Q: The target is a fibronectin type III domain from Eubacteriales: MLSGGKDQIACTVATSVKVTGLKATALSKGRIQLKWTGYPTNYKNGYSRYVIEYKTSAKGAYKRLKLSGDSNGSYTLKSLKKGKTYYFRIRSYVKDTNSYVKAYSSYSKVLKIKAK

The starting binder is a nanobody, numbered sequentially along its chain: QVQLQESGGGLVQAGGSLRLSCAASGSLSSIPVMGWYRQAPGKQRELVAAIRYSGTAKYANSVKGRFTISRDNAANTVYLQMNSLKPEDTAVYYCNVVQVSKSGGLYYYWGQGTQVTVSS

Structure prediction before any mutation:
């Protein structure tokens, strides 16, 4: 419990937040717009960002898309194959610029949508 | 919570050696970085050395070639071998642990400090 209490007190650097509210809209010409709750942030000793993962089958490896700091809770994938089904998930991470360590949240629920 | 137990400080003559140890215990998850900081009277706390789980180390310029950091990943213990000590090395030395939790938290833990005094 509190053995040696003063030296067990954690200094929280940051905590990544699980993404909720992930939604997708199939747009024309092979585009899919993703929206979610949360924005990239900067703070004194670090930042938070988002990673989208997607694939074209229920089985198989996800492809990774790291988002920049200007994503604003939205991202539109382009050049997708019309009629093809895509599986999306997203997570956040925080990065400590002092130690260069990252801490990732769990993934969102997987979202399935067909491109049109 | 993580508990840190530091040891190995003390009084030593200039040119001598000391070895600091810091063992981490408790609710241990990923500990990607461990290290040592020091603070002399009237000065800011400064990094002395840090070491990654991989064994990659970095050092303050003032201690390069004299100090060696190492870690035992199985024991969650970090060491600082301090050779060719100078009076300028006199400070309280603090163990530092960086922890990443499964829920995405990133935390620093600090030891209570151990005094190192180097006499001329």
């Amino acid at each position: 419990m509190l053995s040696g209490g003063k030296d067990q007190i954690a200094c929280t650097v940051a905590t990544s937040v699980k993404v909720t509210g992930l939604k997708a809209t199939a747009l024309s010409k092979g585009r899919i717009q993703l929206k979610w709750t949360g924005y990239p942030t900067n703070y004194k000793n670090g930042y938070s960002r988002y990673v989208i993962e997607y694939k074209t089958s229920a089985k198989g490896a996800y492809k990774r898309l790291k988002l920049s700091g200007d994503s604003n809770g939205s991202y539109t994938l382009k050049s997708l194959k019309k009629g093809k089904t895509y599986y999306f998930r997203i997570r956040s991470y925080v990065k400590d610029t002092n130690s260069y360590v990252k801490a990732y949240s769990s993934y969102s629920k997987v979202l399935k949508i067909k491109a049109k | 919570q993580v508990q840190l137990q530091e040891s190995g400080g003390g009084l030593v003559q200039a040119g001598g050696s000391l070895r600091l140890s810091c063992a981490a215990s408790g609710s241990l998850s990923s500990i990607p970085v461990m290290g040592w900081y020091r603070q002399a009277p009237g000065k800011q706390r400064e990094l002395v050395a840090a070491i990654r789980y991989s064994g990659t180390a970095k050092y303050a310029n003032s201690v390069k070639g004299r100090f060696t950091i190492s870690r035992d990943n199985a024991a969650n213990t970090v060491y600082l071998q301090m050779n060719s000590l100078k009076p300028e090395d006199t400070a309280v030395y603090y163990c530092n642990v960086v922890q990443v939790s499964k829920s995405g938290g990133l935390y620093y833990y600090w030891g209570q400090g151990t005094q190192v005094t180097v006499s001329s």

A: Every structure and binding effect discussed here is computed rather than measured.

Q: Do R52V, S103M and Y109E leave the binder's affinity intact?

A: No, predicted affinity drops sharply, so the start remains the reference, the best design so far. Binder R52 in CDR2 and S103 in CDR3 only graze the target, while Y109 rests on target A10. The variant has no reliable pose, leaving the cause unclear.

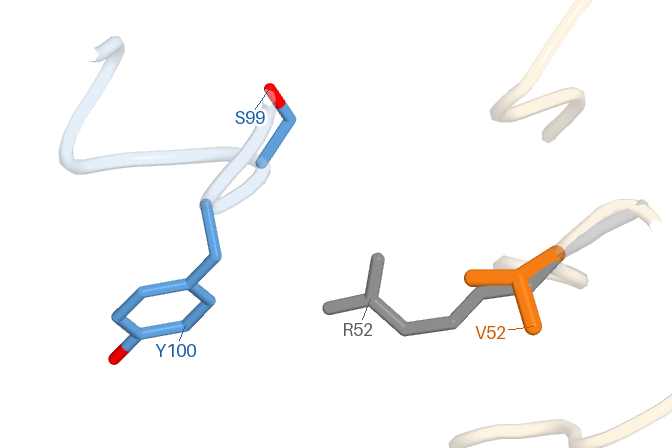
R52V overlaid on the reference pose near target S99 and Y100, with the old side chain gray, the new orange and target residues blue. Dashes in these pictures mark polar contacts in a single prediction; the text follows the consensus of the predictions, so the two can differ.

Q: Rank P32L with L106Y against the reference: which binds more strongly?

A: The reference, by a wide predicted margin. Binder P32 in CDR1 touches target V101, and L106 in CDR3 nestles among target V13, V94, D96, V101 and A103. Larger residues may crowd this mostly hydrophobic pocket, though the variant cannot be placed confidently.

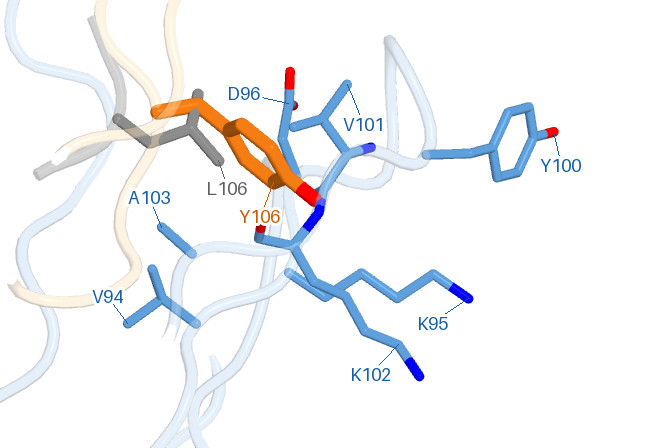
L106Y overlaid on the reference pose near target V94, V101 and A103.

Q: Say whether G104E, L106N and Y109W raise binding.

A: They don't; predicted binding falls steeply, with no dependable pose. Binder G104 hydrogen-bonds through its backbone to target S16. Glutamate might strain that arrangement, and polar asparagine may suit the pocket poorly, but neither effect is separable from tryptophan's.

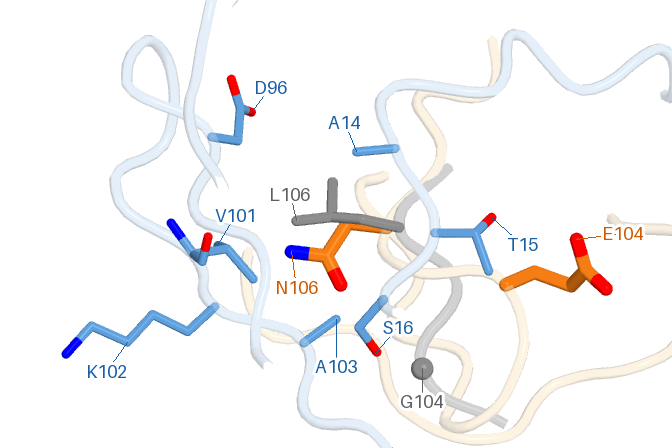
L106N and G104E overlaid on the reference pose near target S16 and V101.

Q: Tell me what L106I and Y107L do to affinity.

A: They raise predicted affinity, and this design becomes the reference. Binder I106 keeps the backbone hydrogen bonds to target V13 and A14 and also reaches K95 and K102, suggesting a better fit. Binder L107 covers target A10 and T12 as tyrosine did. Elsewhere, binder K58 gains a hydrogen bond to the target's N98 backbone.

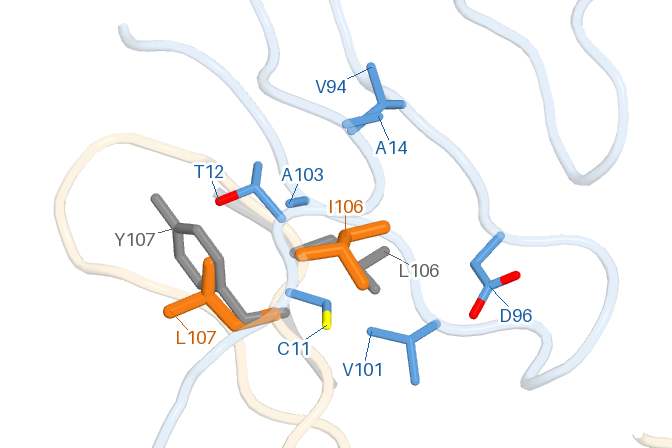
L106I and Y107L with target T12, V94 and V101.

Q: True or false: K58I, G104Y and Y108F weaken the binder.

A: True, it is predicted to be much weaker. Isoleucine cannot make K58's new hydrogen bond, phenylalanine lacks the hydroxyl that binder Y108 offers target D96, and position 104 loses glycine's flexibility. Without a trustworthy pose, any of these could be responsible.

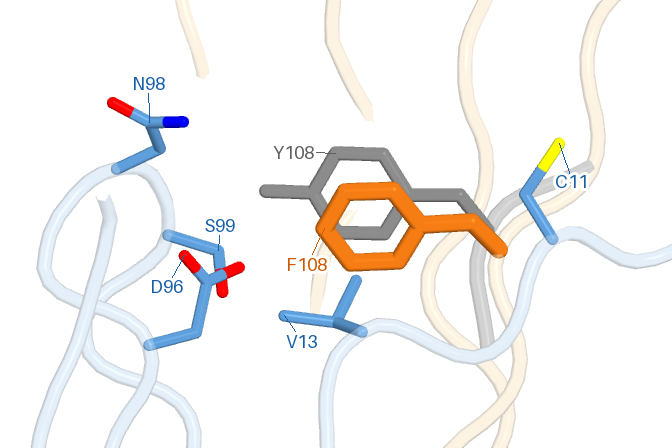
Y108F overlaid on the reference pose near target V13 and D96.

Q: Does affinity survive G105V, I106T and Y108W?

A: No, computed affinity drops heavily, and no clear pose emerges. Binder G105 only skims target A14, T15 and A103. Threonine would bring less hydrophobic surface to the pocket, and tryptophan may not reproduce tyrosine's bond to target D96.

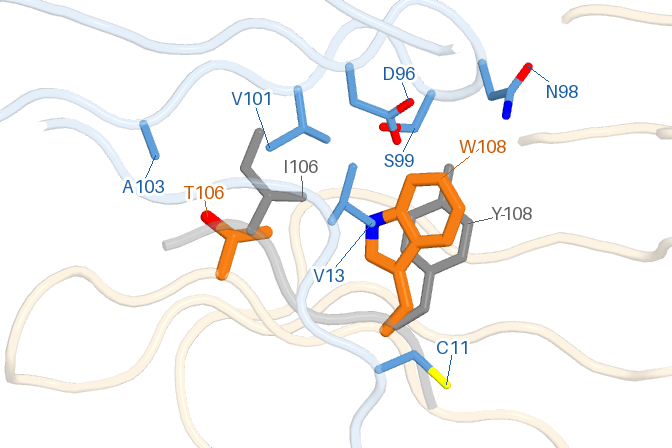
I106T and Y108W overlaid on the reference pose near target V13, D96 and V101.

Q: Which binds more strongly, I106L with Y108F or the reference?

A: The reference is predicted to. Both positions keep their backbone bonds, but binder L106 no longer reaches target K95 and K102, and F108 lies against target V13 and D96 without the hydrogen bond to D96. Either loss could matter.

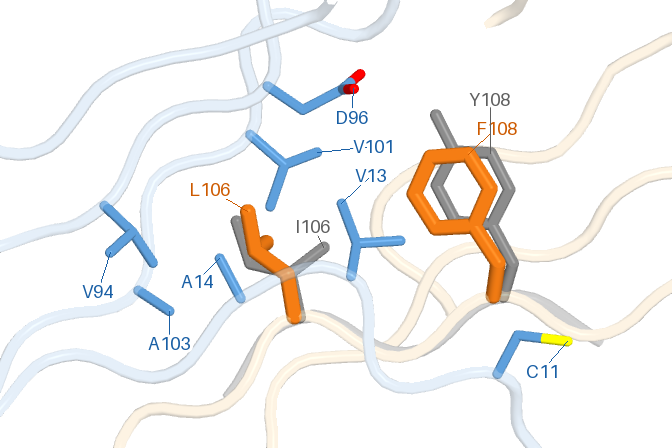
I106L and Y108F with target V13, D96 and V101.

Q: Say whether V33S, V98T and S103G raise binding.

A: They do in the prediction, and all three carry forward. Binder S33 keeps contact with target S99 but leaves V101, binder T98 touches both as valine did, and G103 stays peripheral. The benefit may lie elsewhere: framework Y37 and Q44 gain hydrogen bonds to target N98 and K44, respectively, although binder K58 loses its bond.

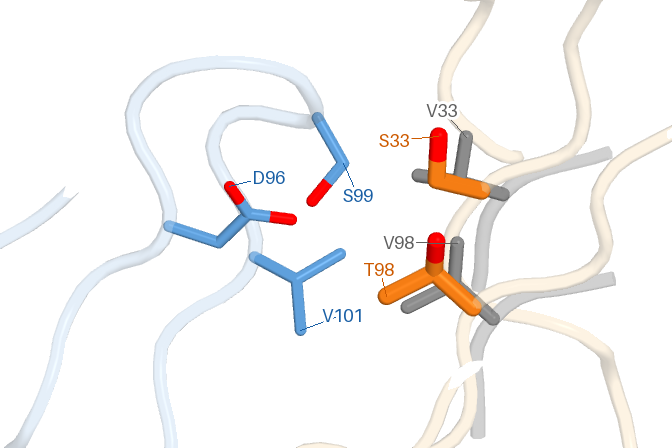
V98T and V33S with target D96, S99 and V101.

Q: What do G105F and L107M do to affinity?

A: They lower predicted affinity greatly. Binder F105 gains contact with target T12 and T15, and M107 trades target A10 for C11. Meanwhile, the binder's first three residues lose contacts with target D7 and Q8, so the added bulk may shift how it sits.

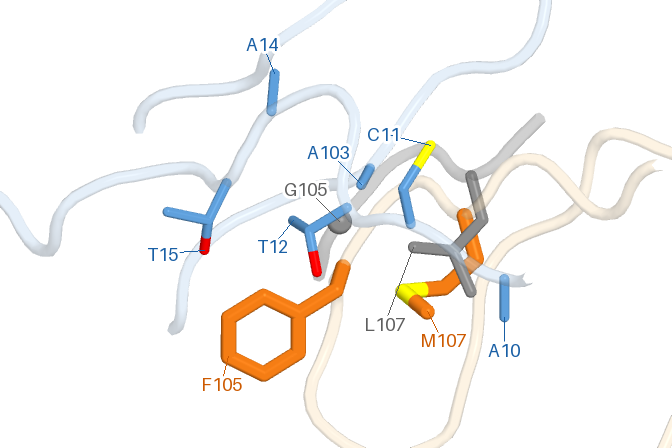
L107M and G105F with target A10, T12 and T15.

Q: True or false: A50N, I106D and L107V make a weaker binder.

A: True, far weaker in the model, with no credible pose. Binder A50 hardly meets target N98 and S99, and valine shortens the side chain lying on target A10 and T12. Burying aspartate's charge among the pocket's valines is a plausible cause, though not isolated.

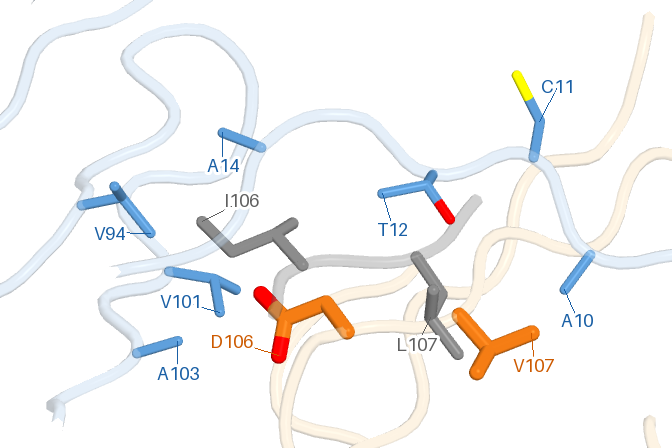
I106D and L107V overlaid on the reference pose near target T12, V94 and V101.

Q: Do R52M, G105F and I106H leave affinity intact?

A: No, expected affinity plunges. In the reference, binder R52 leans on target Y100 and I106 fills the pocket. A polar histidine ring beside a bulky phenylalanine may fit badly, but the pose is too uncertain to tell.

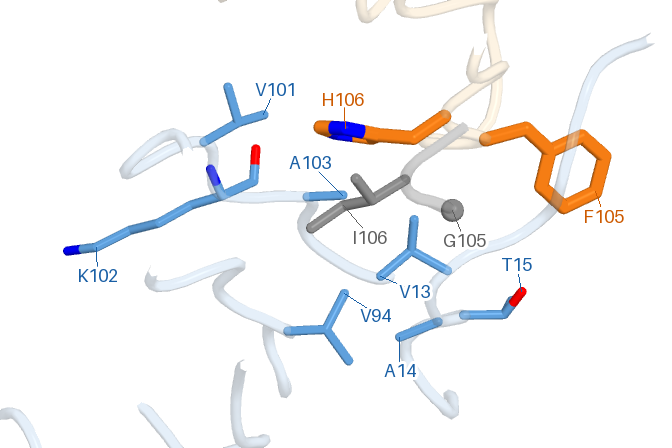
I106H and G105F overlaid on the reference pose near target V13, T15 and V101.

Q: Rank R52T with Y109K against the reference.

A: They look about equivalent in predicted binding, so the reference stays. Binder T52 still touches target Y100, while K109 keeps target A10 and gives up Q8 and I9. The binder's N-terminus loses contacts too, perhaps offset by new ones such as binder T56 against target Y100.

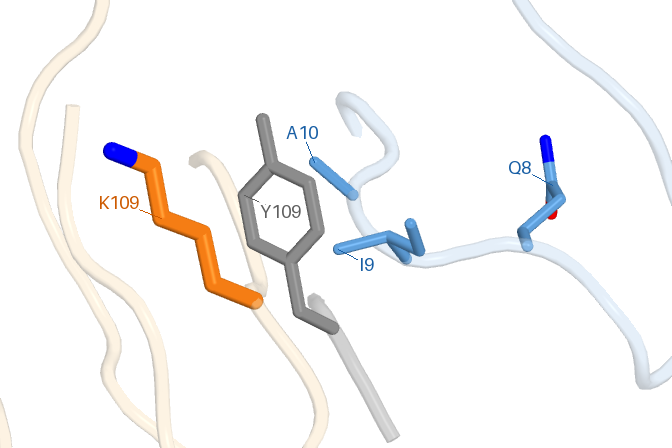
Y109K with target Q8, I9 and A10.

Q: Say whether A50T, G105S and Y109M raise binding.

A: They do, by prediction, giving a new reference. Binder T50 hydrogen-bonds to the target's N98 backbone and touches S99, while binder S105 hydrogen-bonds to target T15. Binder M109 retains only target A10. Small hydroxyl side chains seem to turn near misses into useful contacts, though no substitution can be credited alone.

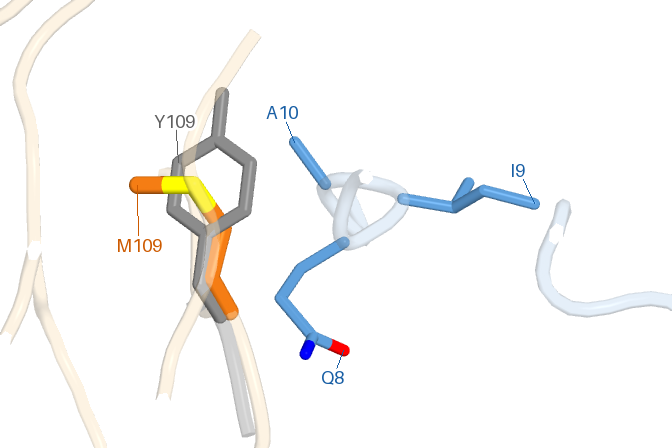
Y109M with target Q8, I9 and A10.

Q: Tell me what R52K and S105D do to affinity.

A: They lower predicted affinity substantially. Binder K52 still meets target Y100, and D105 still bonds to target T15. However, binder G104 loses its backbone pairing with target S16, and L107 leaves target A10. Aspartate may unsettle the neighbouring stretch of CDR3.

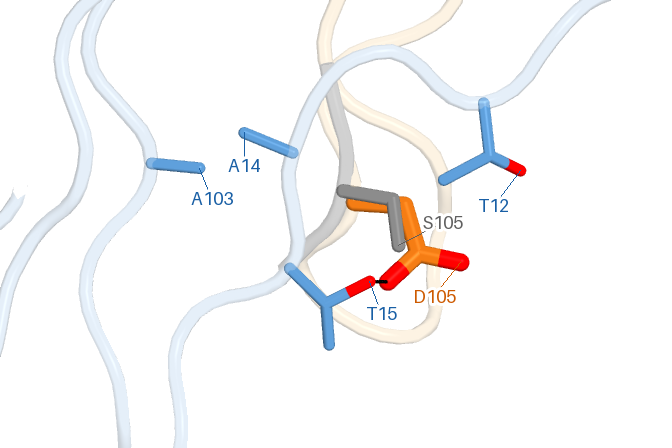
S105D with target T12, A14 and T15.

Q: True or false: R52K, S105T and Y108R weaken binding.

A: True, modelled binding weakens. Binder K52 and T105 preserve the contacts with target Y100 and T15. Binder R108 keeps the backbone bond to target C11, forms a salt bridge with D96 and hydrogen-bonds to N45. These favorable-looking contacts do not explain the decline.

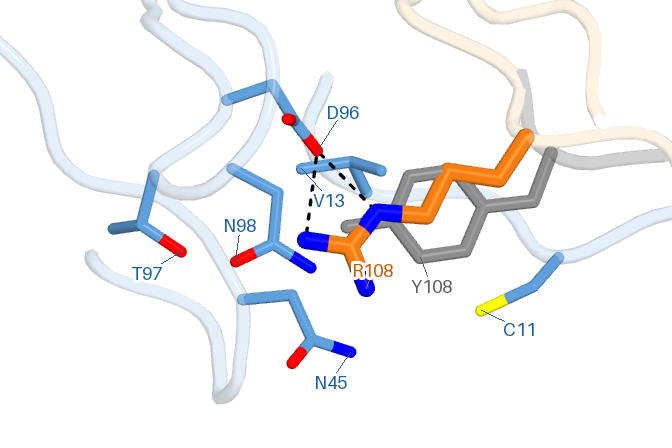
Y108R with target C11, N45 and D96.

Q: Is affinity intact after I106L, Y108L and M109Y?

A: No, it is predicted to fall a long way. Backbone pairing persists and binder Y109 touches target A10, but L106 trades packing against target V13 for A103, and binder L108 loses target D96 entirely. Pairing alone seems insufficient without well-fitted side chains.

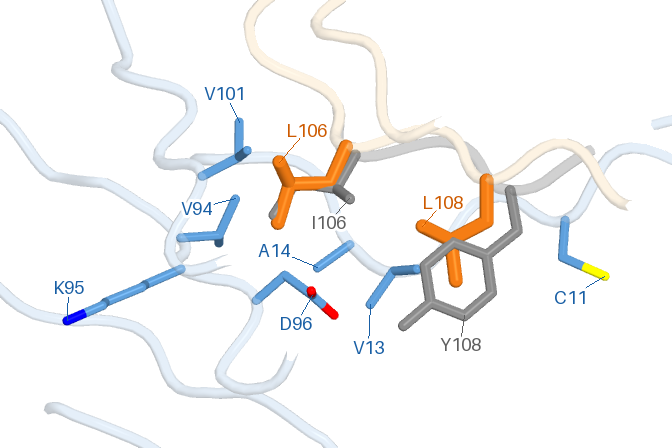
I106L and Y108L with target C11, V13 and D96.

Q: Which binds more strongly, S105H with I106R or the reference?

A: The reference appears far stronger in the model, which finds no convincing pose for the variant. Histidine replaces the small serine bonded to target T15, and arginine would bring a long, charged side chain into the pocket. Both may be too large.

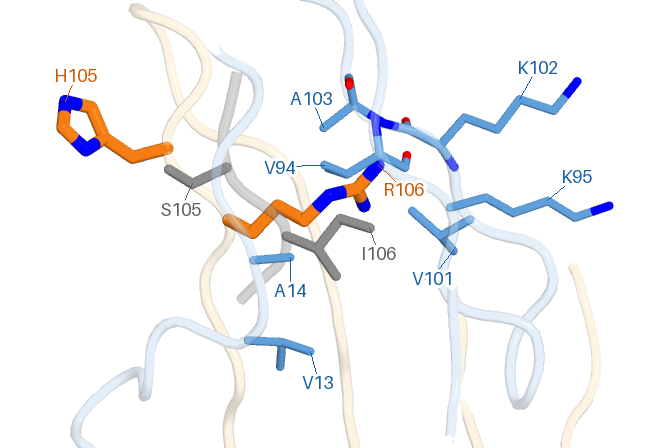
I106R and S105H overlaid on the reference pose near target V13, V94 and V101.

Q: Say whether K58H, T98I and I106L raise binding.

A: They don't; they lower predicted binding. Binder H58 keeps target Y100 but lacks the bond that lysine now makes to the target's T97 backbone. Binder I98 loses target S99, and L106 exchanges target K95 for A103. Several small losses may add up.

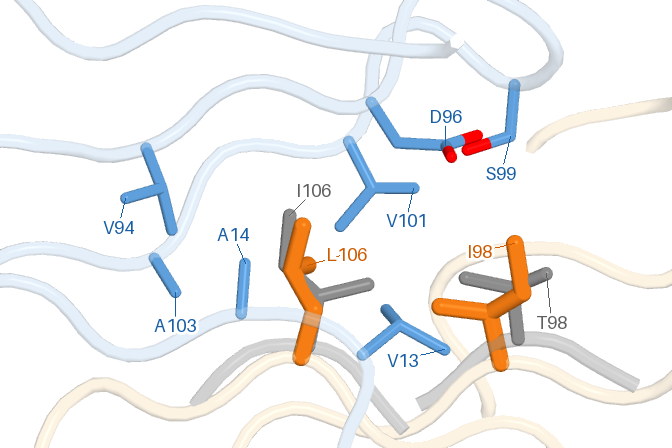
I106L and T98I with target S99, V101 and A103.

Q: What do K58Y, S105N and I106E do to affinity?

A: They lower computed affinity severely, leaving no reliable pose. The hydrogen bonds to target T97 and T15 are at risk, and glutamate would put charge into the hydrophobic pocket, probably at a high cost in shedding water.

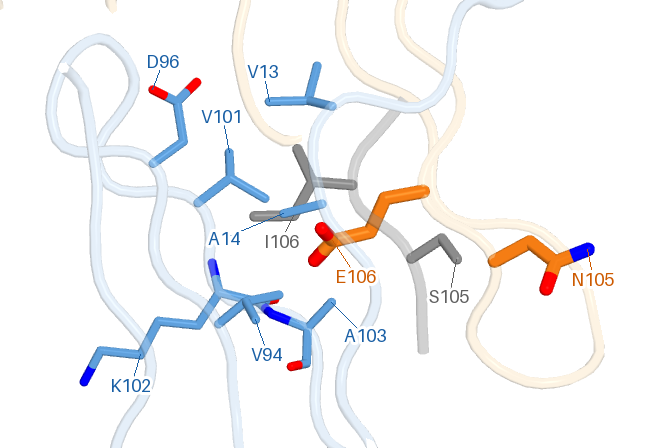
I106E and S105N overlaid on the reference pose near target V13, V94 and V101.

Q: Which design is best overall?

A: The one carrying V33S, A50T, V98T, S103G, G105S, L106I, Y107L and Y109M. It is predicted to bind far better than the start, with a confidently modelled interface: QVQLQESGGGLVQAGGSLRLSCAASGSLSSIPSMGWYRQAPGKQRELVATIRYSGTAKYANSVKGRFTISRDNAANTVYLQMNSLKPEDTAVYYCNVTQVSKGGSILYMWGQGTQVTVSS

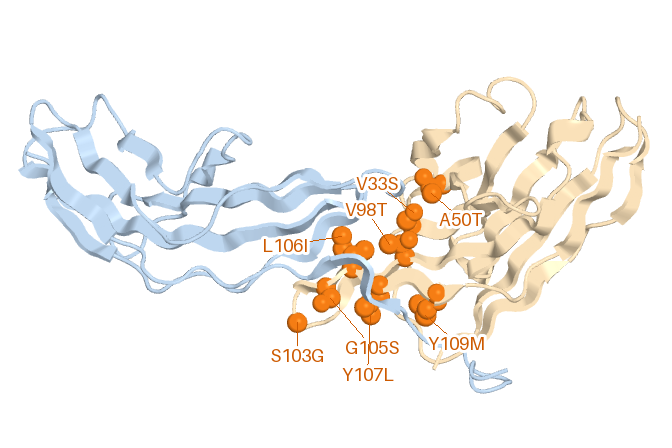
The final complex, with the target pale blue, the binder pale orange and side chains that differ from the start as orange spheres.

Q: What does this target want from a binder?

A: The predictions favor a CDR3 that pairs backbone to backbone with the target: binder G104 with target S16, I106 with target V13 and A14, and Y108 with target C11. At 106 they favor a branched hydrophobic side chain, isoleucine apparently over leucine, among target V13, V94 and V101. At 108 they favor tyrosine, whose ring meets target V13 and whose hydroxyl bonds to D96.

Around that core, they favor small hydrogen-bonding residues, with binder S105 facing target T15 and T50 facing target N98. Binder L107 and T98 supply packing, K58 bonds to target T97, and the N-terminus lies along target D7 and Q8. Binder positions 52 and 109 seem more tolerant.

The predictions argue against polar, charged or aromatic residues at 106, bulk or negative charge at 105, and replacing G104 or Y108. Because every design changes several residues together, these preferences are inferences from combinations.